Fitting an antibody Fv to the surface of YscG

How does an antibody cover exposed hydrophobic side chains while satisfying the charges and backbone groups among them? That is the problem posed by a largely helical site on YscG, a type 3 secretion system chaperone from Yersinia enterocolitica. Every structure and effect described here is predicted, and none comes from measurement.

Target: MKYKLNVLLAEIALIGTGNHCHEEANCIAEWLHLKGEEEAVQLIQLSSLMNRGDYASALQQGNKSTYPDLEPWLALCEYRLGLGNALESRLNRLATSQDPRIQTFVNGMKEQLKT

Starting Fv: VH: EVQLVESGGGLVQPGRSLRLSCTASGFTFSNFFMDWVRQAPGKGLEWVAEILPPALLGHTEYAESVKGRFTISRDDSKSIVYLQMNSLRTEDTALYYCTRRGTYRYKGLLYFGMAVWGKGTTVTVSS VL: DIQMTQSPSSVSASVGDRVTITCRASQSIGTNLNWYQQKPGKAPKLLIYKASSLQSGVPSRFSGSGSGTDFTLTISSLQPEDFASYFCQQAYSLPWTFGGGTKVEME

Structure prediction before any mutation:
Amino acid sequence: MKYKLNVLLAEIALIGTGNHCHEEANCIAEWLHLKGEEEAVQLIQLSSLMNRGDYASALQQGNKSTYPDLEPWLALCEYRLGLGNALESRLNRLATSQDPRIQTFVNGMKEQLKT
Amino acid sequence: EVQLVESGGGLVQPGRSLRLSCTASGFTFSNFFMDWVRQAPGKGLEWVAEILPPALLGHTEYAESVKGRFTISRDDSKSIVYLQMNSLRTEDTALYYCTRRGTYRYKGLLYFGMAVWGKGTTVTVSS
Amino acid sequence: DIQMTQSPSSVSASVGDRVTITCRASQSIGTNLNWYQQKPGKAPKLLIYKASSLQSGVPSRFSGSGSGTDFTLTISSLQPEDFASYFCQQAYSLPWTFGGGTKVEME
């Protein structure tokens, strides 16, 4: 099987959050929660809130748990909300990451703040 | 000197497609958020779309009026931002500006503004 | 979406006059308010960001004030080059939205 059901459902839910299908995406997230796919659940919830413009709630939800791959999304929420001190604190913490993708993000965001 | 130059506008019939280009020079293009803003004849300004640098996940945002029909993209090797406009409607008739969005930091807060604008390219959608 | 209501829609004024333009947001936006000047046939030019901060190169006769929902752009002594349209814009949340504009024209 090229895709596991959980991966396919998470992808469908993410597409749904970009197309105003937030209740349907939440139903999928609830099922994924029962399957223990907590990082996918948080990603779907963040995406839904961000696509509804609710960066404050997205940030609150994201801060309740720590998934390293989702940190750039939380930094973007801080940027969108204009929370410069919180953003810089997060960027300083992420600056020591060994993940090249995180390092690229940190450098890119720091360039935005130099304007 | 910082410049943005739009091209690709023209007269098209409703339901057709058009691709706008904006060529940037004089700054490190790959570091900046890029936006499209349009102005209908004799009307005010309307934000259309935004695309983030690849370093910032390449995220895009769209005005509701164009979501599903327009696609913003960028080619950082050429310093060009694009706006692919499909299923065009008469209400899409406007002068389309490419803008570079700036971030202003003050006392621990961030503020935003569009300090760099191109000259615009005209899109006319009519029968 | 945050609606921006700008008034007046036009003003007839003479060189030397004090001109005041107002902008009202449909909800509180703090000081996340920009002002742009647009001359005929030209792109908008950023004048003021953060409600009251002058962009580099903007003459001191321009000033902005306000916070929350009510904002004002003032030109203390109108000059010939100030005849233009002026737009407010909220930068609090997407979608960025603009006021309908105020045309300042020669009496």
């Amino acid at each position: 099987m090229k895709y596991k059901l959980n991966v396919l459902l998470a992808e469908i839910a993410l597409i749904g959050t970009g197309n105003h299908c937030h209740e349907e995406a939440n139903c999928i997230a609830e099922w994924l929660h029962l399957k223990g796919e907590e990082e996918a659940v948080q990603l779907i919830q963040l995406s839904s809130l961000m696509n509804r413009g609710d960066y404050a709630s997205a940030l609150q939800q994201g801060n309740k748990s720590t998934y390293p791959d989702l940190e750039p999304w939380l930094a973007l929420c801080e940027y969108r909300l204009g929370l410069g001190n919180a953003l810089e604190s997060r960027l300083n913490r992420l600056a020591t990451s060994q993940d090249p993708r995180i390092q690229t993000f940190v450098n890119g965001m720091k360039e935005q703040l130099k304007t | 000197e910082v410049q943005l130059v739009e091209s690709g506008g023209g007269l098209v019939q409703p339901g057709r497609s058009l691709r706008l280009s904006c060529t940037a020079s004089g700054f490190t293009f790959s570091n900046f958020f890029m936006d499209w803003v349009r102005q209908a004849p004799g009307k005010g300004l309307e934000w259309v779309a935004e695309i983030l640098p690849p370093a910032l996940l390449g995220h895009t945002e769209y005005a509701e009026s164009v979501k599903g029909r327009f696609t913003i993209s960028r080619d950082d090797s050429k310093s060009i931002v694009y706006l692919q406009m499909n299923s065009l409607r008469t209400e899409d008739t406007a002068l389309y500006y490419c803008t570079r969005r700036g971030t202003y930091r003050y006392k621990g807060l961030l503020y935003f503004g569009m300090a760099v604008w191109g000259k615009g390219t005209t899109v006319t959608v009519s029968s | 979406d945050i609606q921006m209501t700008q008034s007046p829609s036009s003003v007839s004024a003479s060189v030397g006059d004090r001109v005041t333009i107002t902008c009202r947001a449909s909800q509180s936006i703090g000081t996340n308010l920009n002002w742009y000047q647009q001359k005929p046939g030209k792109a908008p030019k950023l004048l003021i960001y953060k409600a009251s901060s002058l962009q580099s190169g903007v003459p001191s006769r321009f000033s902005g004030s306000g916070s929350g929902t009510d904002f004002t752009l003032t030109i203390s002594s109108l000059q010939p080059e100030d005849f233009a349209s002026y737009f407010c814009q909220q930068a609090y949340s997407l979608p960025w939205t603009f006021g309908g504009g105020t045309k300042v024209e020669m009496e």

Binder residues are marked VH or VL, and numbering is sequential along each chain, not by an antibody scheme. The starting Fv is the first running best.

Q: Trial 1 makes VH Leu52Tyr + Thr103Ser, in CDR-H2 and CDR-H3. What happens?

A: Predicted affinity is about the same, so neither replacement is kept. VH Tyr52 retains leucine's packing against target Leu76 and adds packing and a hydrogen bond with target Arg80. VH Ser103 still hydrogen-bonds to target Tyr79 but, lacking threonine's methyl group, stops packing against it. Gain and loss may cancel.

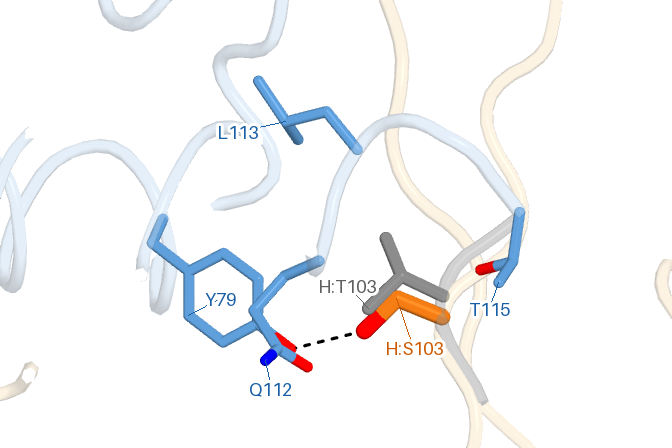
VH Thr103Ser, with the old side chain gray, the new one orange, and target Tyr79, Gln112, Leu113 and Thr115 blue. Dashes in these pictures mark polar contacts in a single prediction; the text goes by what most predictions agree on, which may be fewer bonds.

Q: What does VH Gly108Leu + Leu109Asn, in CDR-H3, do in trial 2?

A: It is predicted to diminish binding greatly. VH Gly108 had made backbone-to-backbone hydrogen bonds with target Gly84 and Asn85, while VH Leu109 only grazed that loop. Such close pairing may need glycine's small size or flexibility, but the variant cannot be placed reliably, and neither replacement is tested alone.

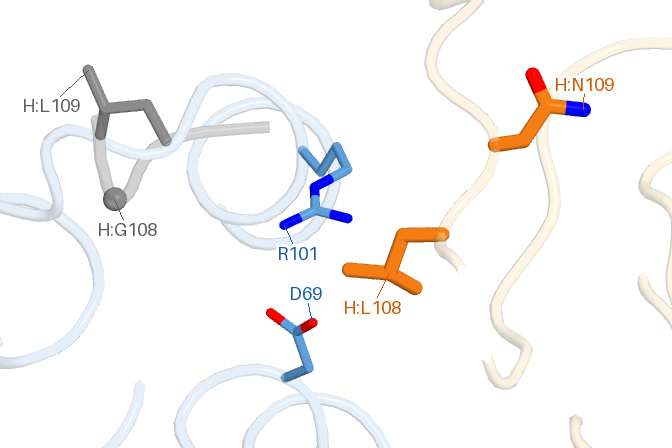
VH Gly108Leu + Leu109Asn with target Asp69 and Arg101, the old binder overlaid on the new pose.

Q: Trial 3 tries VH Leu56Met + Gly108Val, in CDR-H2 and CDR-H3. How does it fare?

A: Predicted affinity falls sharply. VH Leu56 had nestled against target Phe105, Gly108, Met109 and Gln112, and the new contacts are uncertain. Methionine preserves hydrophobic character, so a branched valine disturbing the backbone pairing seems the likelier cause.

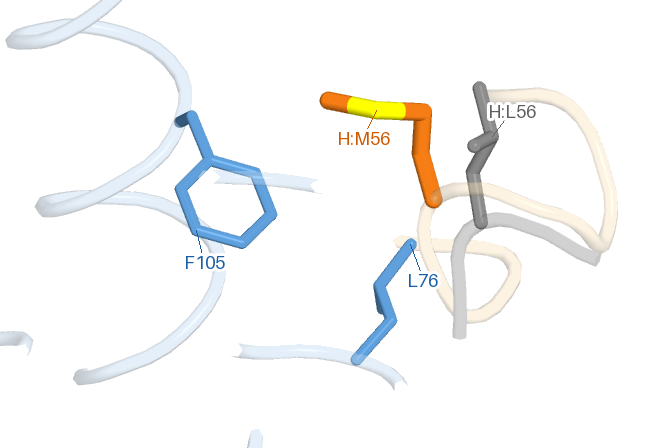
VH Leu56Met with target Leu76 and Phe105, the old binder overlaid on the new pose.

Q: What follows from VH Ala55Phe + Gly108Gln + Leu110Lys in trial 4?

A: The set is predicted to destabilize the complex severely, leaving no trustworthy pose. VH Ala55 had touched target Thr104. VH Leu110 had sat among target Tyr79, Gly82, Gly84 and Leu113, its backbone bonded to that of Gly82. Lysine could bury a charge there, though either of the other enlarged side chains could also interfere.

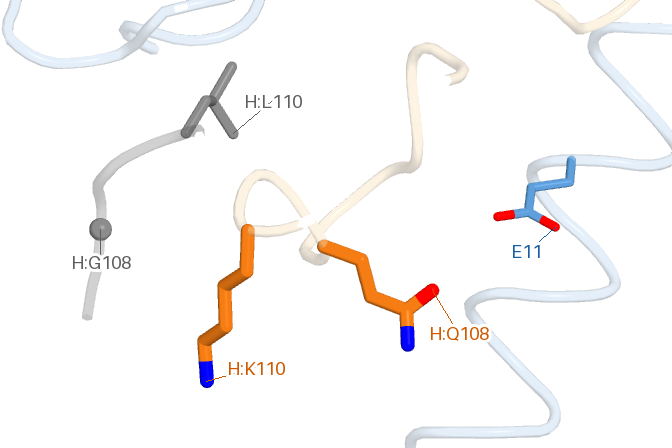
VH Gly108Gln + Leu110Lys with target Glu11, the old binder overlaid on the new pose.

Q: Trial 5 alters CDR-H1 and CDR-H3 with VH Asn31His + Gly102Ser + Thr103Leu. What is the effect?

A: Predicted affinity falls. VH His31 gains a hydrogen bond to target Glu111 and reaches target Thr104, Asn107 and Gly108, while VH Ser102 finds no lasting partner. VH Leu103 still lies against target Tyr79, but the position's hydrogen bonds to Tyr79 and target Thr115 disappear. Those losses may outweigh the added contacts.

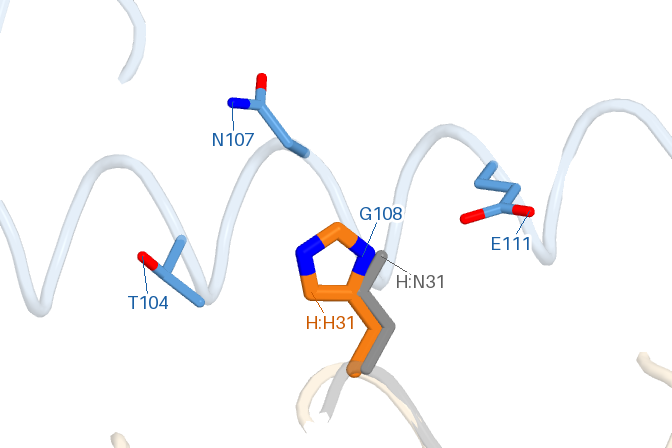
VH Asn31His with target Thr104, Asn107, Gly108 and Glu111, the old binder overlaid on the new pose.

Q: How does the complex respond to VH Phe32His + Pro53Ser in trial 6?

A: The pair is predicted to diminish binding. Both original residues only brush target Gln112; VH His32 still does, and VH Ser53 has no consistent contact. Direct contacts explain little here. The phenyl ring and rigid proline may instead help shape CDR-H1 and CDR-H2, since VH Asn31 loses its backbone hydrogen bond to target Gln112.

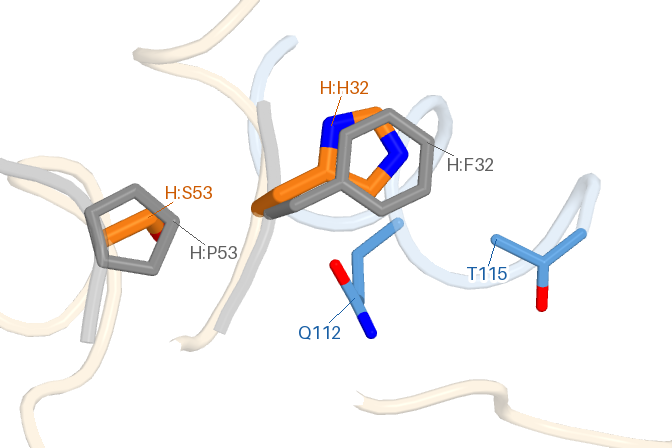
VH Phe32His + Pro53Ser with target Gln112 and Thr115.

Q: Trial 7 combines VH Arg101Gln + Gly108Asn + Leu110Tyr, all in CDR-H3. What results?

A: There is a large fall in predicted affinity, with no dependable pose. VH Arg101 had rested on target Tyr79, near the like charge of target Arg80. Any relief from removing that repulsion is presumably overwhelmed, perhaps because both residues that pair with the target's backbone change too.

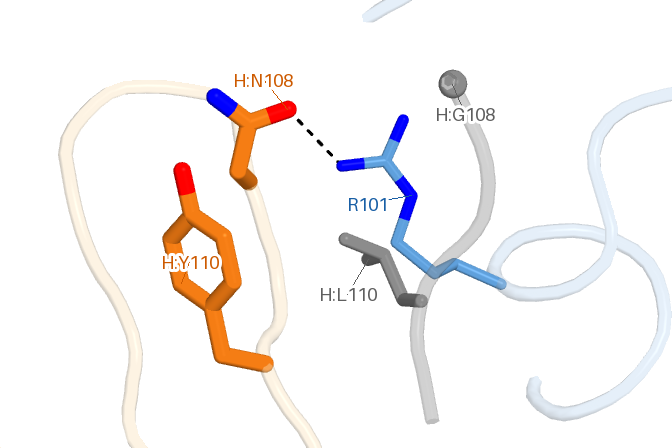
VH Gly108Asn + Leu110Tyr with target Arg101, the old binder overlaid on the new pose.

Q: What about VH Arg101Gly alone, in trial 8?

A: It is predicted to destabilize the complex. Glycine removes the positive charge near target Arg80 but also gives up the packing against target Tyr79, and VH Phe33 loses that ring as well. Arginine's bulk appears to be worth more than its charge costs.

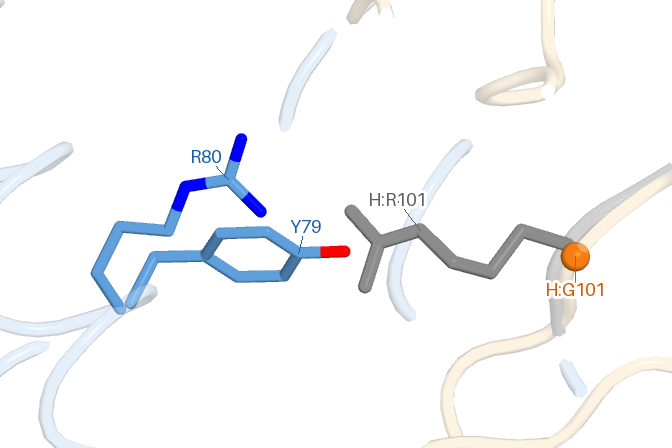
VH Arg101Gly with target Tyr79 and Arg80.

Q: Trial 9 pairs VH Thr103Ser + Leu110Trp. How does it compare with the running best?

A: Predicted affinity falls steeply, and the binder's placement becomes uncertain. The same serine was tolerated in trial 1, so suspicion rests on tryptophan. Its double ring may not fit the space leucine fills between target Tyr79, Gly82, Gly84 and Leu113.

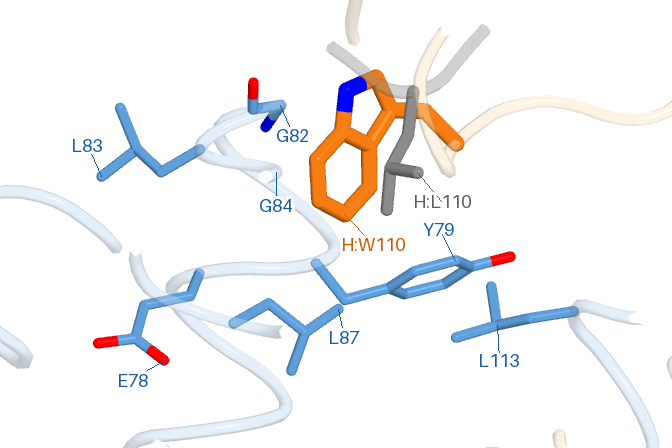
VH Leu110Trp with target Tyr79, Gly82, Gly84, Leu87 and Leu113.

Q: In trial 10, VH Phe32Tyr adds a hydroxyl to CDR-H1. What does it do?

A: Predicted binding is essentially unchanged, and phenylalanine stays. Either ring merely skims the target around Gln112. Elsewhere, VH Arg105 gains a hydrogen bond to the backbone of target Leu113, while VH Thr103 loses its bond to target Thr115. The hydroxyl seems to have little to do.

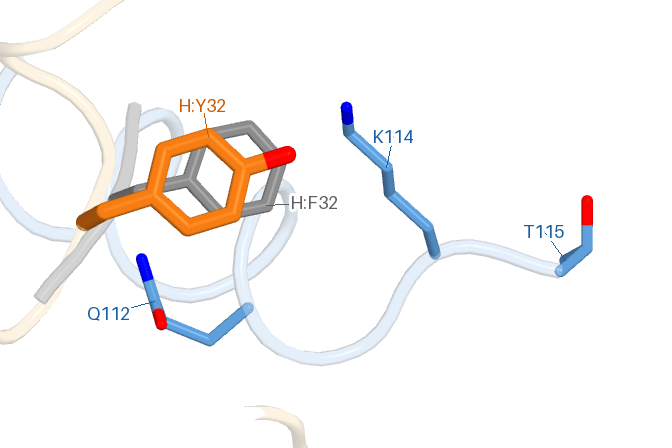
VH Phe32Tyr with target Gln112, Lys114 and Thr115.

Q: Trial 11 introduces VH His59Tyr + Leu110Tyr + Phe112Tyr. What do these tyrosines bring?

A: They are predicted to diminish binding drastically, and no reliable pose emerges. VH His59 had leaned on target Trp73 and Leu76, and VH Phe112 on target Tyr79. An aromatic ring at VH 110 is again a plausible misfit, but the other replacements may share the blame.

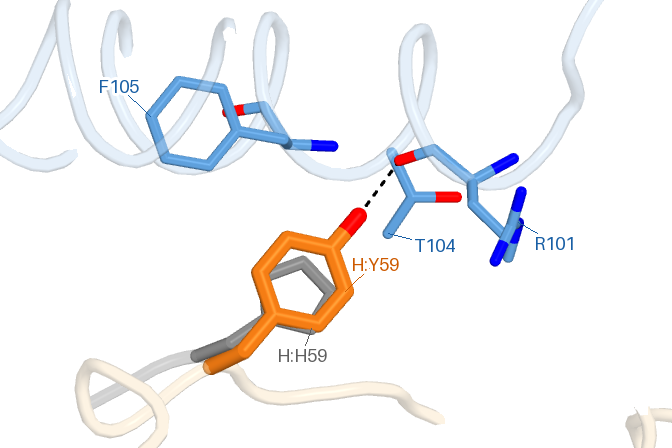
VH His59Tyr with target Arg101, Thr104 and Phe105, the old binder overlaid on the new pose.

Q: What comes of VH Leu52Phe + Leu109Arg in trial 12?

A: The pair is predicted to boost binding and enters the running best. VH Phe52 keeps the contact with target Leu76 and extends to target Arg80, which VL Trp96 now meets too. VH Arg109, like the leucine before it, only grazes the target loop. A flat ring suits packing against arginine, yet tyrosine reached the same residues in trial 1 without net gain, so the hydroxyl or the accompanying replacements may make the difference.

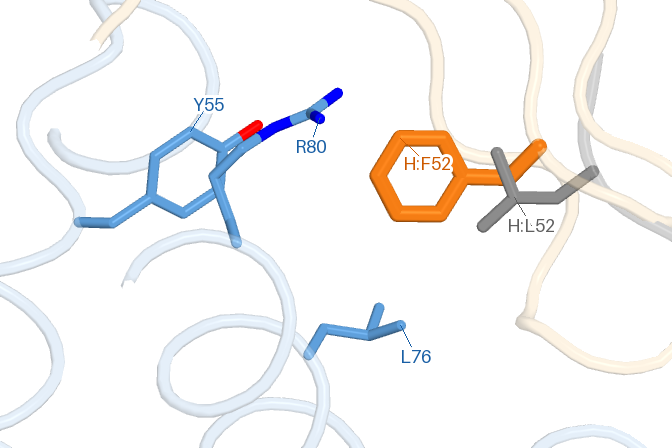
VH Leu52Phe with target Tyr55, Leu76 and Arg80.

Q: Trial 13 adds VH Leu57Tyr, in CDR-H2, to that design. What is the outcome?

A: Predicted affinity holds about level, so leucine remains. It lies against target Pro72, Trp73, Leu76 and Phe105. Tyrosine keeps all but Leu76, which VH Leu56 picks up. This hydrophobic patch seems to accept either side chain.

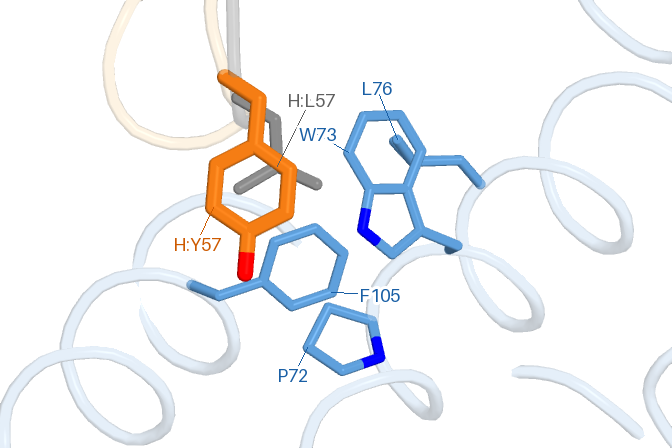
VH Leu57Tyr with target Pro72, Trp73, Leu76 and Phe105.

Q: How does VH Asn31Asp + Phe33Ile + Gly102Lys fare in trial 14?

A: Predicted affinity rises, and all three are carried forward. VH Ile33 meets target Tyr79 and Gln112 as phenylalanine did, and VH Phe52 now reaches Tyr79 too, perhaps because the smaller residue leaves room. VH Lys102 barely reaches target Lys114 and Thr115. VH Asp31 keeps asparagine's contacts but puts a negative charge beside target Glu111. These contacts do not clearly explain the gain.

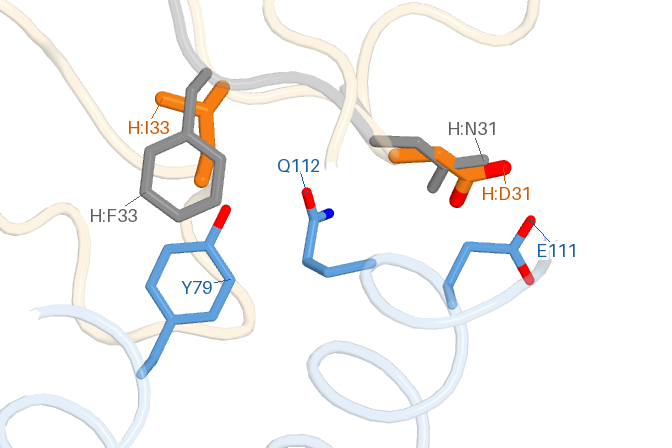
VH Asn31Asp + Phe33Ile with target Tyr79, Glu111 and Gln112.

Q: Trial 15 makes VH Arg105Pro in CDR-H3. What is its effect?

A: It is predicted to stabilize the complex slightly and joins the running best. Arginine's salt bridge to target Glu88 is lost, while proline keeps the packing with target Leu113 and adds target Thr115. An exposed salt bridge is often worth little, and a stiffer loop may more than repay it.

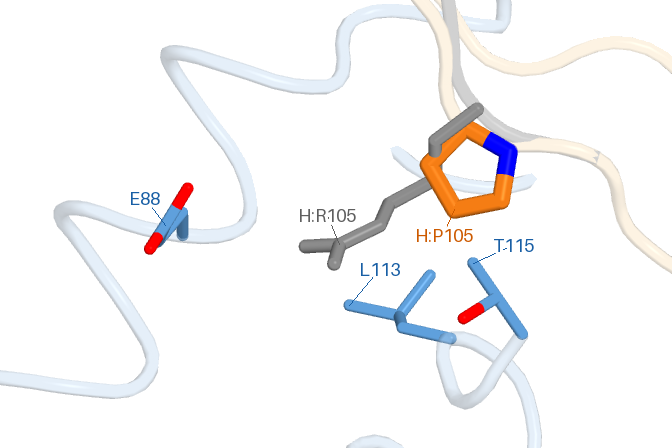
VH Arg105Pro with target Glu88, Leu113 and Thr115.

Q: Trial 16 restores an original residue with VH Asp31Asn. What happens?

A: Predicted affinity hardly moves, so aspartate stays. Asparagine exchanges the like-charge approach to target Glu111 for a hydrogen bond and keeps the backbone bond to target Gln112, while VH Lys67 and Gly68 lose touch with target His20. This suggests that the gain in trial 14 owes little to aspartate.

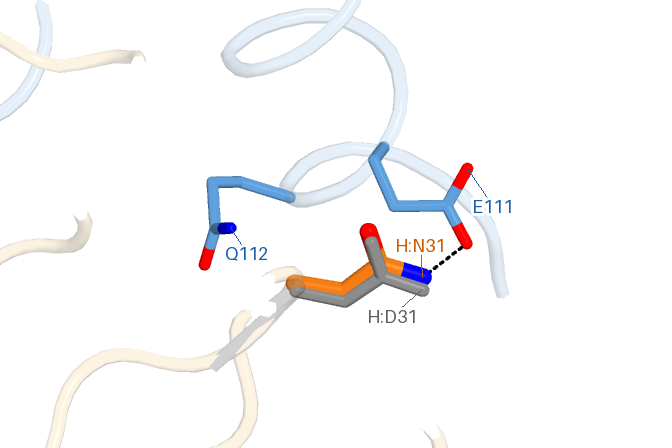
VH Asp31Asn with target Glu111 and Gln112.

The overall best is the design from trial 15, carrying VH Asn31Asp + Phe33Ile + Leu52Phe + Gly102Lys + Arg105Pro + Leu109Arg, with VL unchanged. Its interface is modelled with confidence, and its predicted affinity is far above that of the start.

Final Fv: VH: EVQLVESGGGLVQPGRSLRLSCTASGFTFSDFIMDWVRQAPGKGLEWVAEIFPPALLGHTEYAESVKGRFTISRDDSKSIVYLQMNSLRTEDTALYYCTRRKTYPYKGRLYFGMAVWGKGTTVTVSS VL: DIQMTQSPSSVSASVGDRVTITCRASQSIGTNLNWYQQKPGKAPKLLIYKASSLQSGVPSRFSGSGSGTDFTLTISSLQPEDFASYFCQQAYSLPWTFGGGTKVEME

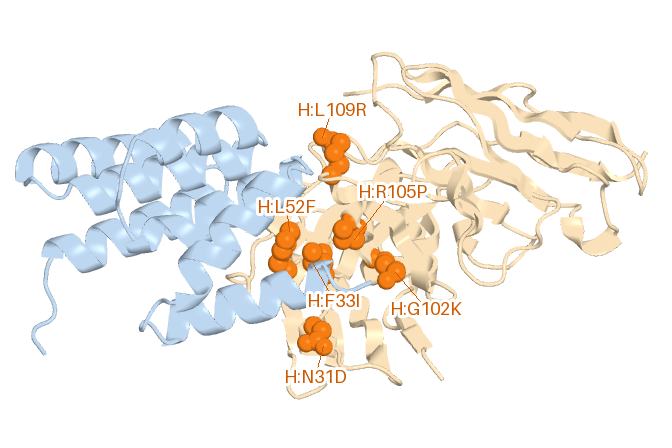
The final complex, with the target pale blue, the binder pale orange and side chains that differ from the start as orange spheres.

The predictions favor a binder whose CDR-H3 pairs its backbone with target Gly82, Gly84 and Asn85, using glycine at VH 108 and leucine at VH 110. They favor surrounding target Tyr79 with hydrophobic side chains at VH 33, 52 and 112 and a small hydroxyl-bearing one at VH 103. In the best design, VH Leu56 and Leu57 cover the patch around target Trp73 and Phe105, while target Arg80 forms a salt bridge with VH Glu50 and packs against VH Phe52 and VL Leu94. Proline is slightly preferred to arginine at VH 105; VH 31 accepts asparagine or aspartate, and VH 57 leucine or tyrosine.

The predictions argue against larger residues at VH 108 and aromatic or charged ones at VH 110: every large loss involves at least one of these, though always alongside other replacements. They also caution against stripping away the side chain of VH Arg101, whose packing seems to matter more than the like charge nearby.